# A Nanobody on the Surface of Bacillus Thioredoxin

Let's begin with the surface our binder covers. The target is a Bacillus thioredoxin, and the site joins a largely hydrophobic helical face to neighboring loops and a small piece of strand.

The target sequence: MKVIKFKQNACRPCQMLENFHTFELGVEPDITYNLSNGDDESINAAMKFGIMAAPVLVLVDDDENEIERIVGFDGKQDLIRDMFLKAGRIEG

The starting nanobody: QVQLVESGGGLVQAGGSLRLSCAASGRTSSVSAMGWFRRAPGKEREFVATIVFGIGITFYTDSVKGRFTISRDHAKNTVSLQMNSLRPEDTAVYYCAALVDPRFSRDSDTYNYWGQGTRVTVSA

Modelled complex:
Amino acid sequence: MKVIKFKQNACRPCQMLENFHTFELGVEPDITYNLSNGDDESINAAMKFGIMAAPVLVLVDDDENEIERIVGFDGKQDLIRDMFLKAGRIEG
Amino acid sequence: QVQLVESGGGLVQAGGSLRLSCAASGRTSSVSAMGWFRRAPGKEREFVATIVFGIGITFYTDSVKGRFTISRDHAKNTVSLQMNSLRPEDTAVYYCAALVDPRFSRDSDTYNYWGQGTRVTVSA
Repeated sequence: MKVIKFKQNACRPCQMLENFHTFELGVEPDITYNLSNGDDESINAAMKFGIMAAPVLVLVDDDENEIERIVGFDGKQDLIRDMFLKAGRIEG
Repeated sequence: QVQLVESGGGLVQAGGSLRLSCAASGRTSSVSAMGWFRRAPGKEREFVATIVFGIGITFYTDSVKGRFTISRDHAKNTVSLQMNSLRPEDTAVYYCAALVDPRFSRDSDTYNYWGQGTRVTVSA
């Protein structure tokens, strides 16, 4: 399983999410797409997963099929921790 | 129920410009993307451009990249297609379309709401 993050520039919840997973959980997503970059890879990924907001975390299986997603940051810290636990990126 | 009304079509010479507009009304809160499709005489309807709401990303079919620009006026629930450097092969009926799940934004069969179309004719 992998964790994919979608973000944008000038996005306060994106910065709060990044601060939380980096400094509080000590973990990074396996893939980060910054949709403000406008590159084809990020746009195609956003289209594949139907991304309509930022930030979004998507837990995927080994074939990159979506298992679950978390939209936004506020009030979701326990869900975010659980997602990284499920992916095996942090220890319980 | 979402209603879409296109405007701005017409006759233009090659190299010219047109701006299409699509006004959305009704229960628009579930709409996550709006775009443009076109049907040339004797051809299948093809994807032209889409804008995904919220995050504002846009994407285009290859033949219009660099010439067409899709944009949204959030305050007026309007999506526009600025078409520059028009070619005779751009001649078609242009349809505004809206959908709930942007994952399918290039696939005309998944769009929930359609306008009546506006004709664009580009003469040599």

Every structure and outcome here is computed, with no binding measurement behind it. Each candidate edits the best design so far, which we call the template. Numbering runs sequentially along each chain, without an antibody scheme.

## CDR3 and CDR2 around the target's methionines

Our first candidate is P102E/R106T/D107A, and its predicted interface is more stable. The starting nanobody has no reliable placement on the target. Now, in CDR3, Glu102 grazes target Met52, Thr106 rests against target Met47, and Ala107 makes no lasting contact. We can't divide the credit, and all three edits enter the template.

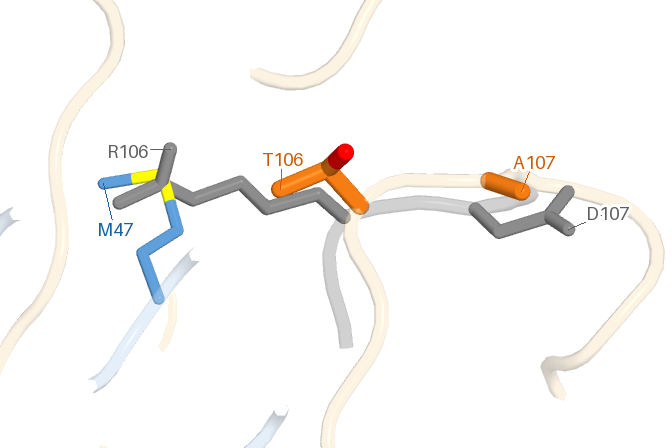
R106T/D107A near target Met47, with the old binder laid onto the new pose, old side chains gray, new ones orange and target residues blue. Throughout, dashed lines are the polar contacts of just the one model drawn; a bond that most other predictions lack is treated as absent in the text.

Next comes I57Y/E102L, whose predicted engagement fades sharply. In the template, Ile57 lies against target Leu35 and Glu102 skims target Met52; the variant has no dependable pose. Tyrosine may be too bulky here, though the lost charge could also matter. We keep the template.

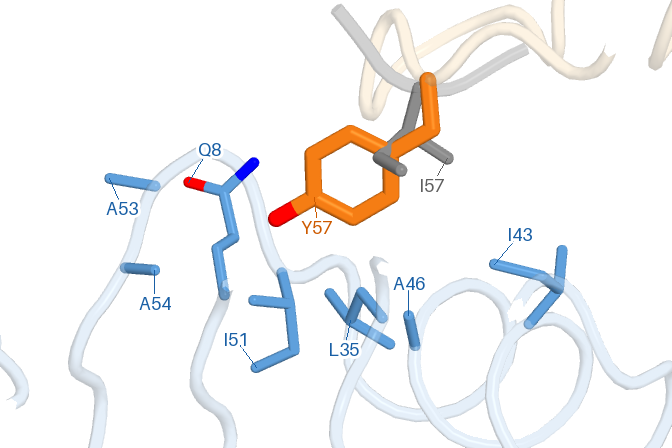
I57Y among target Gln8, Leu35, Ile43 and Ile51.

What about V52A/E102P? In this model, it leaves the nanobody worse at binding. Binder Val52, which leans on target Met52, gets smaller, while the proline present at the start returns to CDR3. The placement becomes uncertain, and either edit could be responsible.

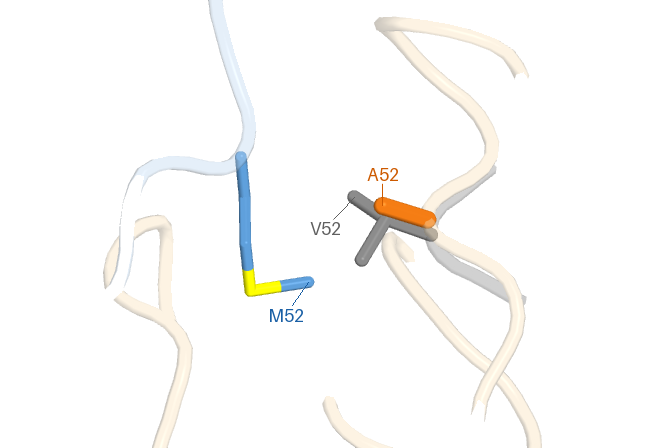
The binder's V52A beside target Met52.

With S32N/D101S/T106P installed, we expect a superior binder. Positions 32 and 101 only brush target Met52, before and after, and Pro106 gives up threonine's contact with target Met47. The contacts don't explain the gain; perhaps proline stiffens CDR3, or removing a charge beside methionine helps. This becomes the template.

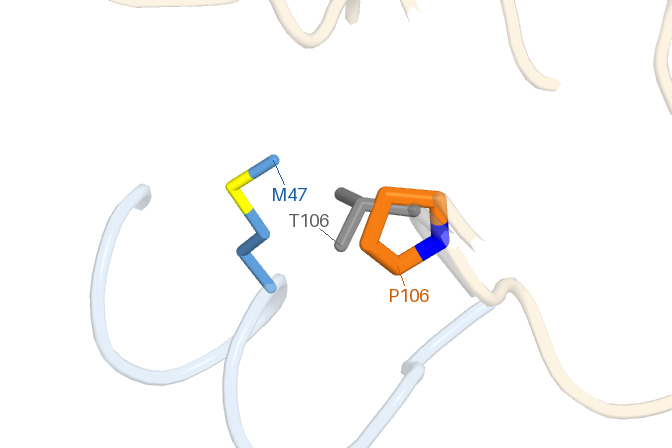
T106P shown with target Met47.

## The CDR2 patch and the flanks of CDR3

For V31I/I55L/I57L, the prediction is a loss of affinity. Position 31 stays out of steady contact. Leu55 keeps isoleucine's backbone hydrogen bond to target Gln8 and its packing on that residue and Ile51 through Ala54. Leu57, however, holds target Leu35 while losing Ile43. Leucine branches farther from the backbone, so it may fit this spot less well. The template stays.

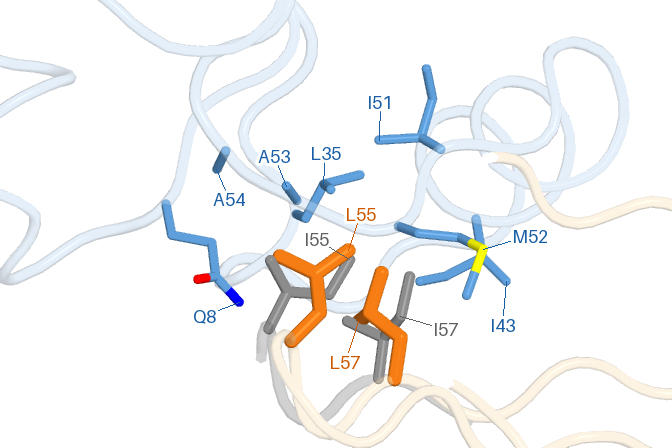
I55L/I57L with target Gln8, Leu35, Ile43 and Ile51 through Ala54.

After I57F/F59I/R103Y, the modelled interface is far less stable, and no clear pose emerges. Consider what we replace. Ile57 touches target Leu35 and Ile43, and Phe59 covers target Ile43, Ala46 and Met47. Arg103 lies against target Gly50 and forms a salt bridge with Glu66, despite the target's positive Arg69 nearby. Tyrosine cannot supply that charge, and the other edits reshape the packing, so any of them may contribute.

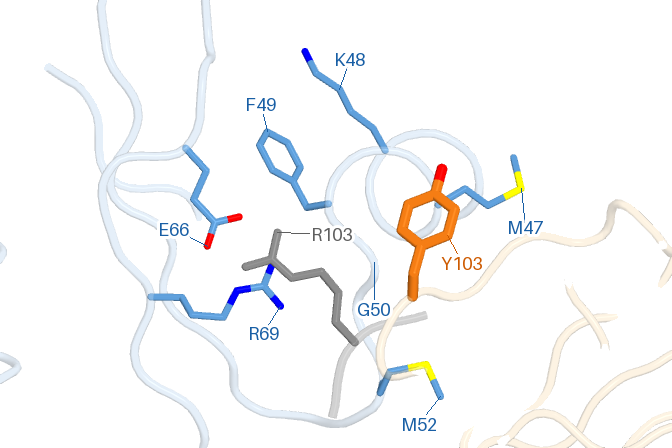
R103Y near target Gly50, Glu66 and Arg69.

Now take Y111W alone. Its engagement with the target is predicted to intensify. Neither tyrosine nor tryptophan keeps a contact with the target, so the interface offers no direct explanation. The larger ring might support the shape of CDR3 from within the nanobody. We carry Trp111 forward.

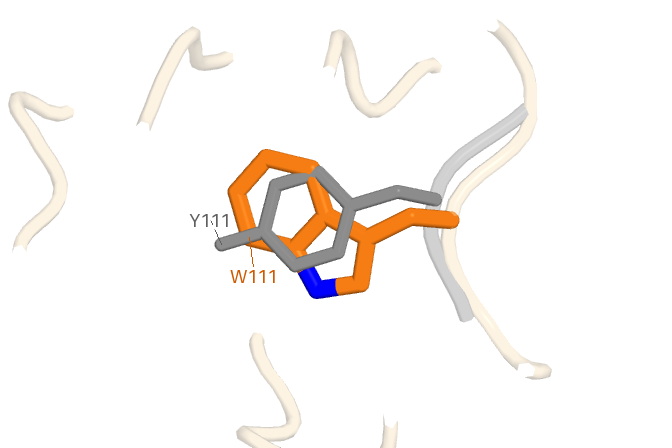
Y111W, with no target residue close enough to draw.

F59M/S101V/E102M appears, in this model, to weaken binding. Met59 still reaches target Ala46 and Met47 but loses Ile43, and the binder's framework Phe47 also comes off target Met47. Val101 grazes target Met52 as serine does, and Met102 merely adds target Ala53 to light contacts with Gly50 and Met52. A flexible chain may cover the helix less well than a flat ring. We set these edits aside.

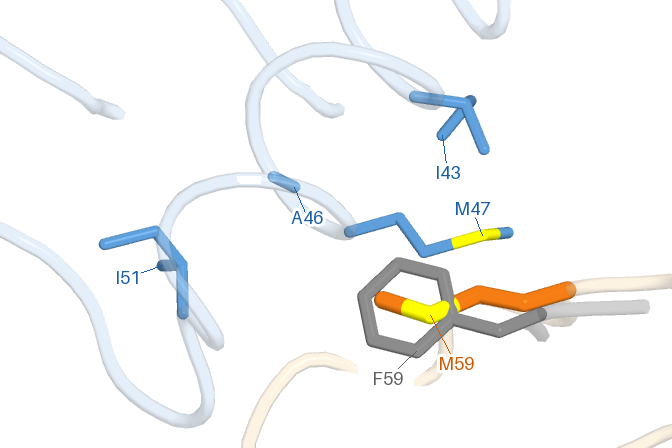
F59M with target Ile43, Ala46, Met47 and Ile51.

## Around target Gln8 and Met52

With V52A/I55M, the nanobody is expected to prove a better binder. Binder Ala52 still meets target Met52. Met55 loses the backbone hydrogen bond to target Gln8 and the contact with Ile51, but it keeps packing on Gln8, Met52 and Ala53 and now reaches target Leu35. Methionine's length may be the advantage, though neither edit is isolated. Both enter the template, and alanine's acceptance here casts suspicion on the proline in V52A/E102P.

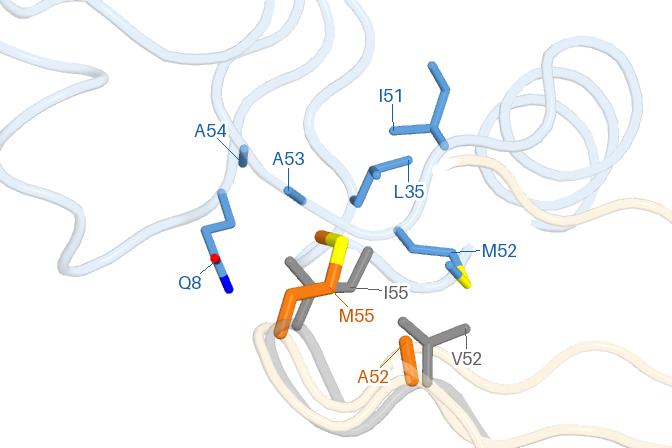
V52A/I55M among target Gln8, Leu35, Met52 and Ala53.

The next candidate is N32P/M55G/L99W, and the prediction is a large loss of affinity, with no trustworthy placement. Glycine removes the side chain spanning target Gln8, Leu35, Met52 and Ala53. Meanwhile Leu99, nestled against target Met52, grows much larger, and Asn32, which skims that residue, becomes a rigid proline. Lost packing, crowding and backbone strain are all plausible.

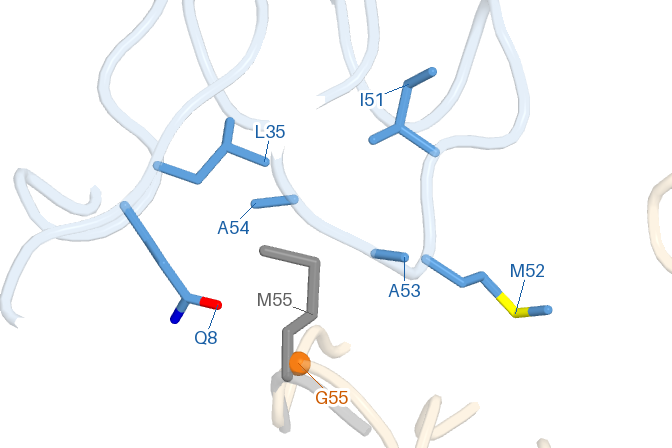
M55G laid onto the template's pose, near target Gln8, Leu35, Met52 and Ala53.

After M55I/I57V/W111Y, the computed interface is much less stable. Ile55 recovers the hydrogen bond to target Gln8 but lets go of Leu35. Val57 keeps target Ile43 and picks up Leu35, while position 111 remains out of contact. These modest shifts hardly explain the size of the drop, but notice that two edits from earlier gains are undone together.

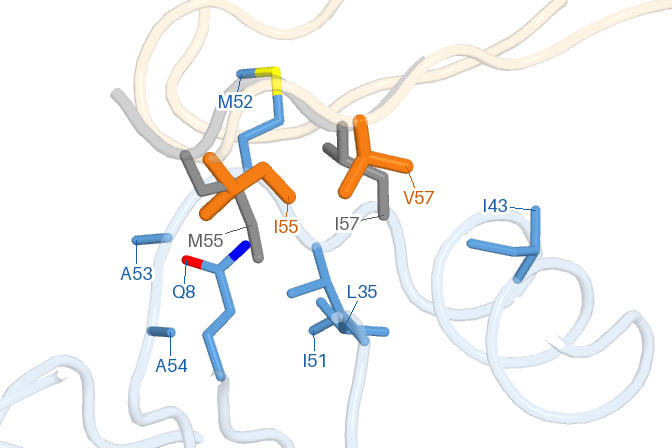
M55I/I57V with target Gln8, Leu35, Ile43 and Met52.

## The target's Ile43 helix and the loop beyond it

With A33L/F59Y/L99W, predicted engagement falls away steeply, and the binder finds no settled position. The template's Ala33 and Leu99 both press on target Met52, so enlarging them together may leave it too little room. Tyrosine also adds a hydroxyl to the ring covering target Ile43, Ala46 and Met47, and a polar group is costly to bury without a partner.

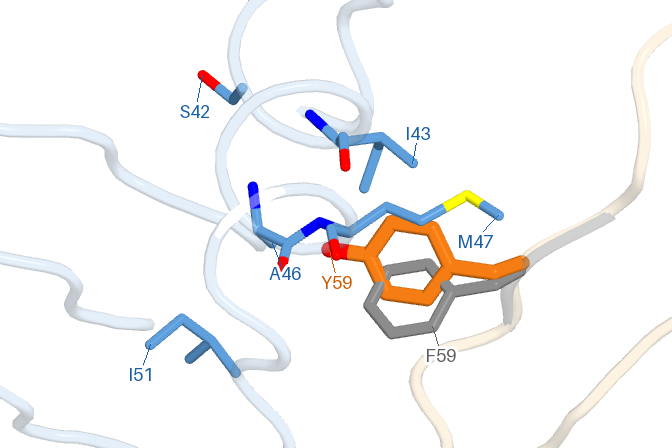
F59Y laid onto the template's pose, beside target Ile43, Ala46 and Met47.

How does M55I/I57V/P106R fare? It leaves the modelled nanobody worse at binding. Ile55 again trades target Leu35 for the Gln8 hydrogen bond, and Val57 shifts from target Ile43 to Leu35. Arg106 reaches target Met47, which proline does not, but binder Phe47 loses that same partner. The drop is milder than with M55I/I57V/W111Y, which fits a benefit from Trp111, although position 106 differs too.

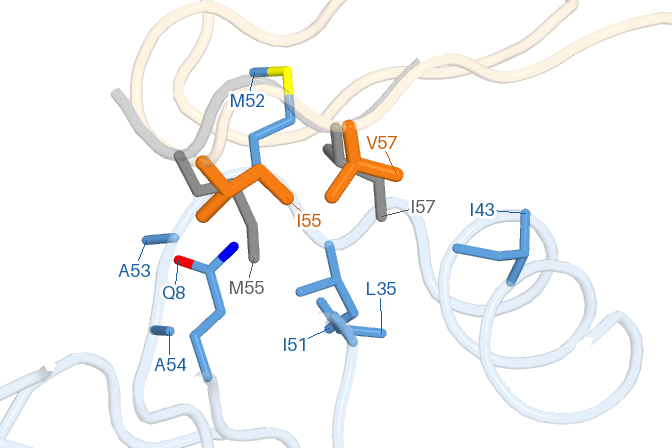
M55I/I57V amid target Gln8, Leu35, Ile43 and Ala53.

Install A52E/F59V/S101I, and we expect a greatly inferior binder, with no convincing pose. Glutamate brings a charge where binder Ala52 meets target Met52, and valine is probably too small to replace the ring across target Ile43, Ala46 and Met47. Ser101 only brushes target Met52, but we can't rule out its replacement as a cause.

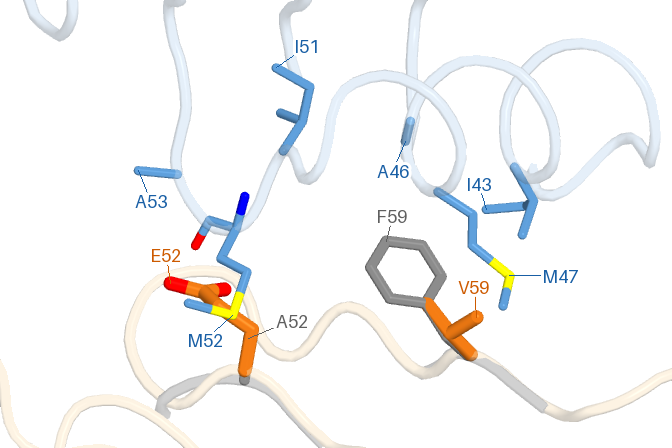
A52E/F59V laid onto the template's pose, with target Ile43, Ala46, Met47 and Met52.

For E102R/F104K, the prediction is a steep loss of affinity, and the placement is again uncertain. Phe104 sits against target Met47, Gly50 and Met52, with a hydrogen bond between its backbone and that of Gly50. Lysine is probably a poor substitute for a ring between methionines. Reversing the charge of Glu102, which skims target Gly50 and Met52, may add to the cost.

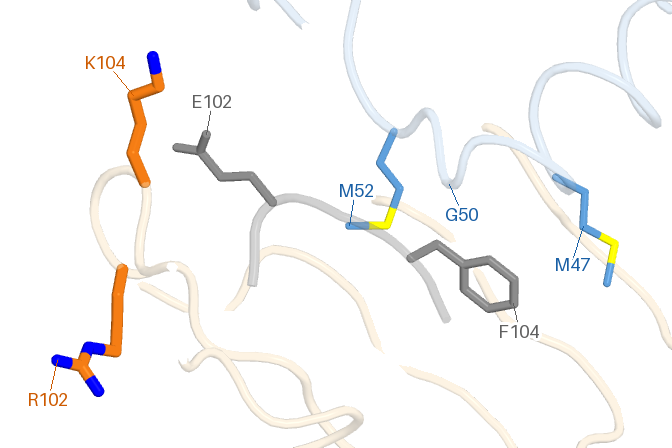
E102R/F104K laid onto the template's pose, near target Met47, Gly50 and Met52.

After I57V/T58P, the predicted interface is far less stable. Where Ile57 packs against target Ile43, valine only grazes it, along with Gln8 and Leu35. Pro58 loses threonine's light touch on target Ile43, and binder Phe47 leaves target Met47. Met55 gains a backbone hydrogen bond to target Gln8 and contact with Ile51, evidently without compensating. Proline may distort CDR2 just as valine shortens its reach, and the template stays.

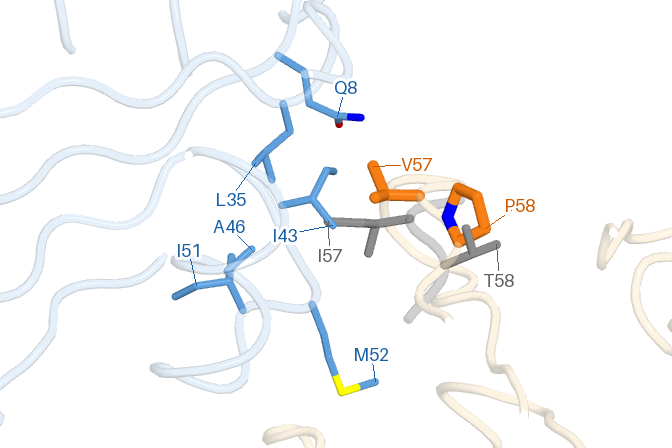
I57V/T58P with target Gln8, Leu35 and Ile43.

## The whole interface

The best design is therefore the template established by V52A/I55M. It carries S32N/V52A/I55M/D101S/P102E/R106P/D107A/Y111W, is confidently placed, and is predicted to bind far better than the start.

Its sequence: QVQLVESGGGLVQAGGSLRLSCAASGRTSSVNAMGWFRRAPGKEREFVATIAFGMGITFYTDSVKGRFTISRDHAKNTVSLQMNSLRPEDTAVYYCAALVSERFSPASDTWNYWGQGTRVTVSA

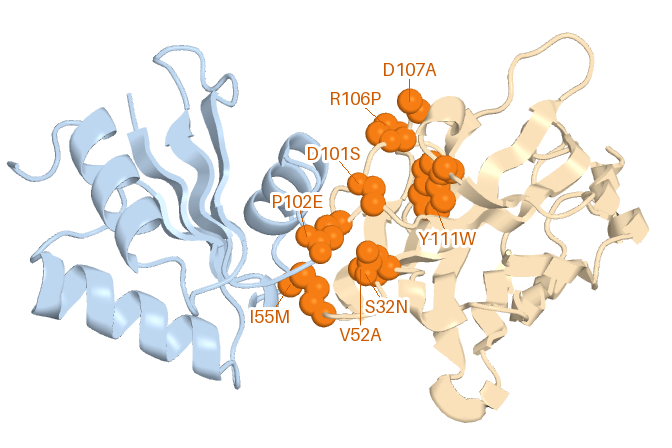
The final complex, with the target pale blue, the binder pale orange and side chains that differ from the start as orange spheres.

So what does this target want? The predictions favor a close, nonpolar fit around its methionines. Target Met52 is surrounded by the binder's small Ala33 and Ala52, aliphatic Leu99, aromatic Phe104 and long Met55, which also reaches target Leu35. Along the helix, binder Ile57 and Phe59 cover target Ile43, while binder Phe47, Phe59 and Phe104 gather on target Met47. At the edge, positive Arg103 pairs with target Glu66, and away from the contacts, tryptophan is favored over tyrosine at binder position 111.

Most edits come in groups, so the cautions are inferences. The predictions argue against placing charge or extra bulk in the packing around target Met52, giving up the phenylalanines at binder positions 59 and 104, or reshaping Ile57. They also favor keeping the CDR2 packing over recovering the hydrogen bond to target Gln8.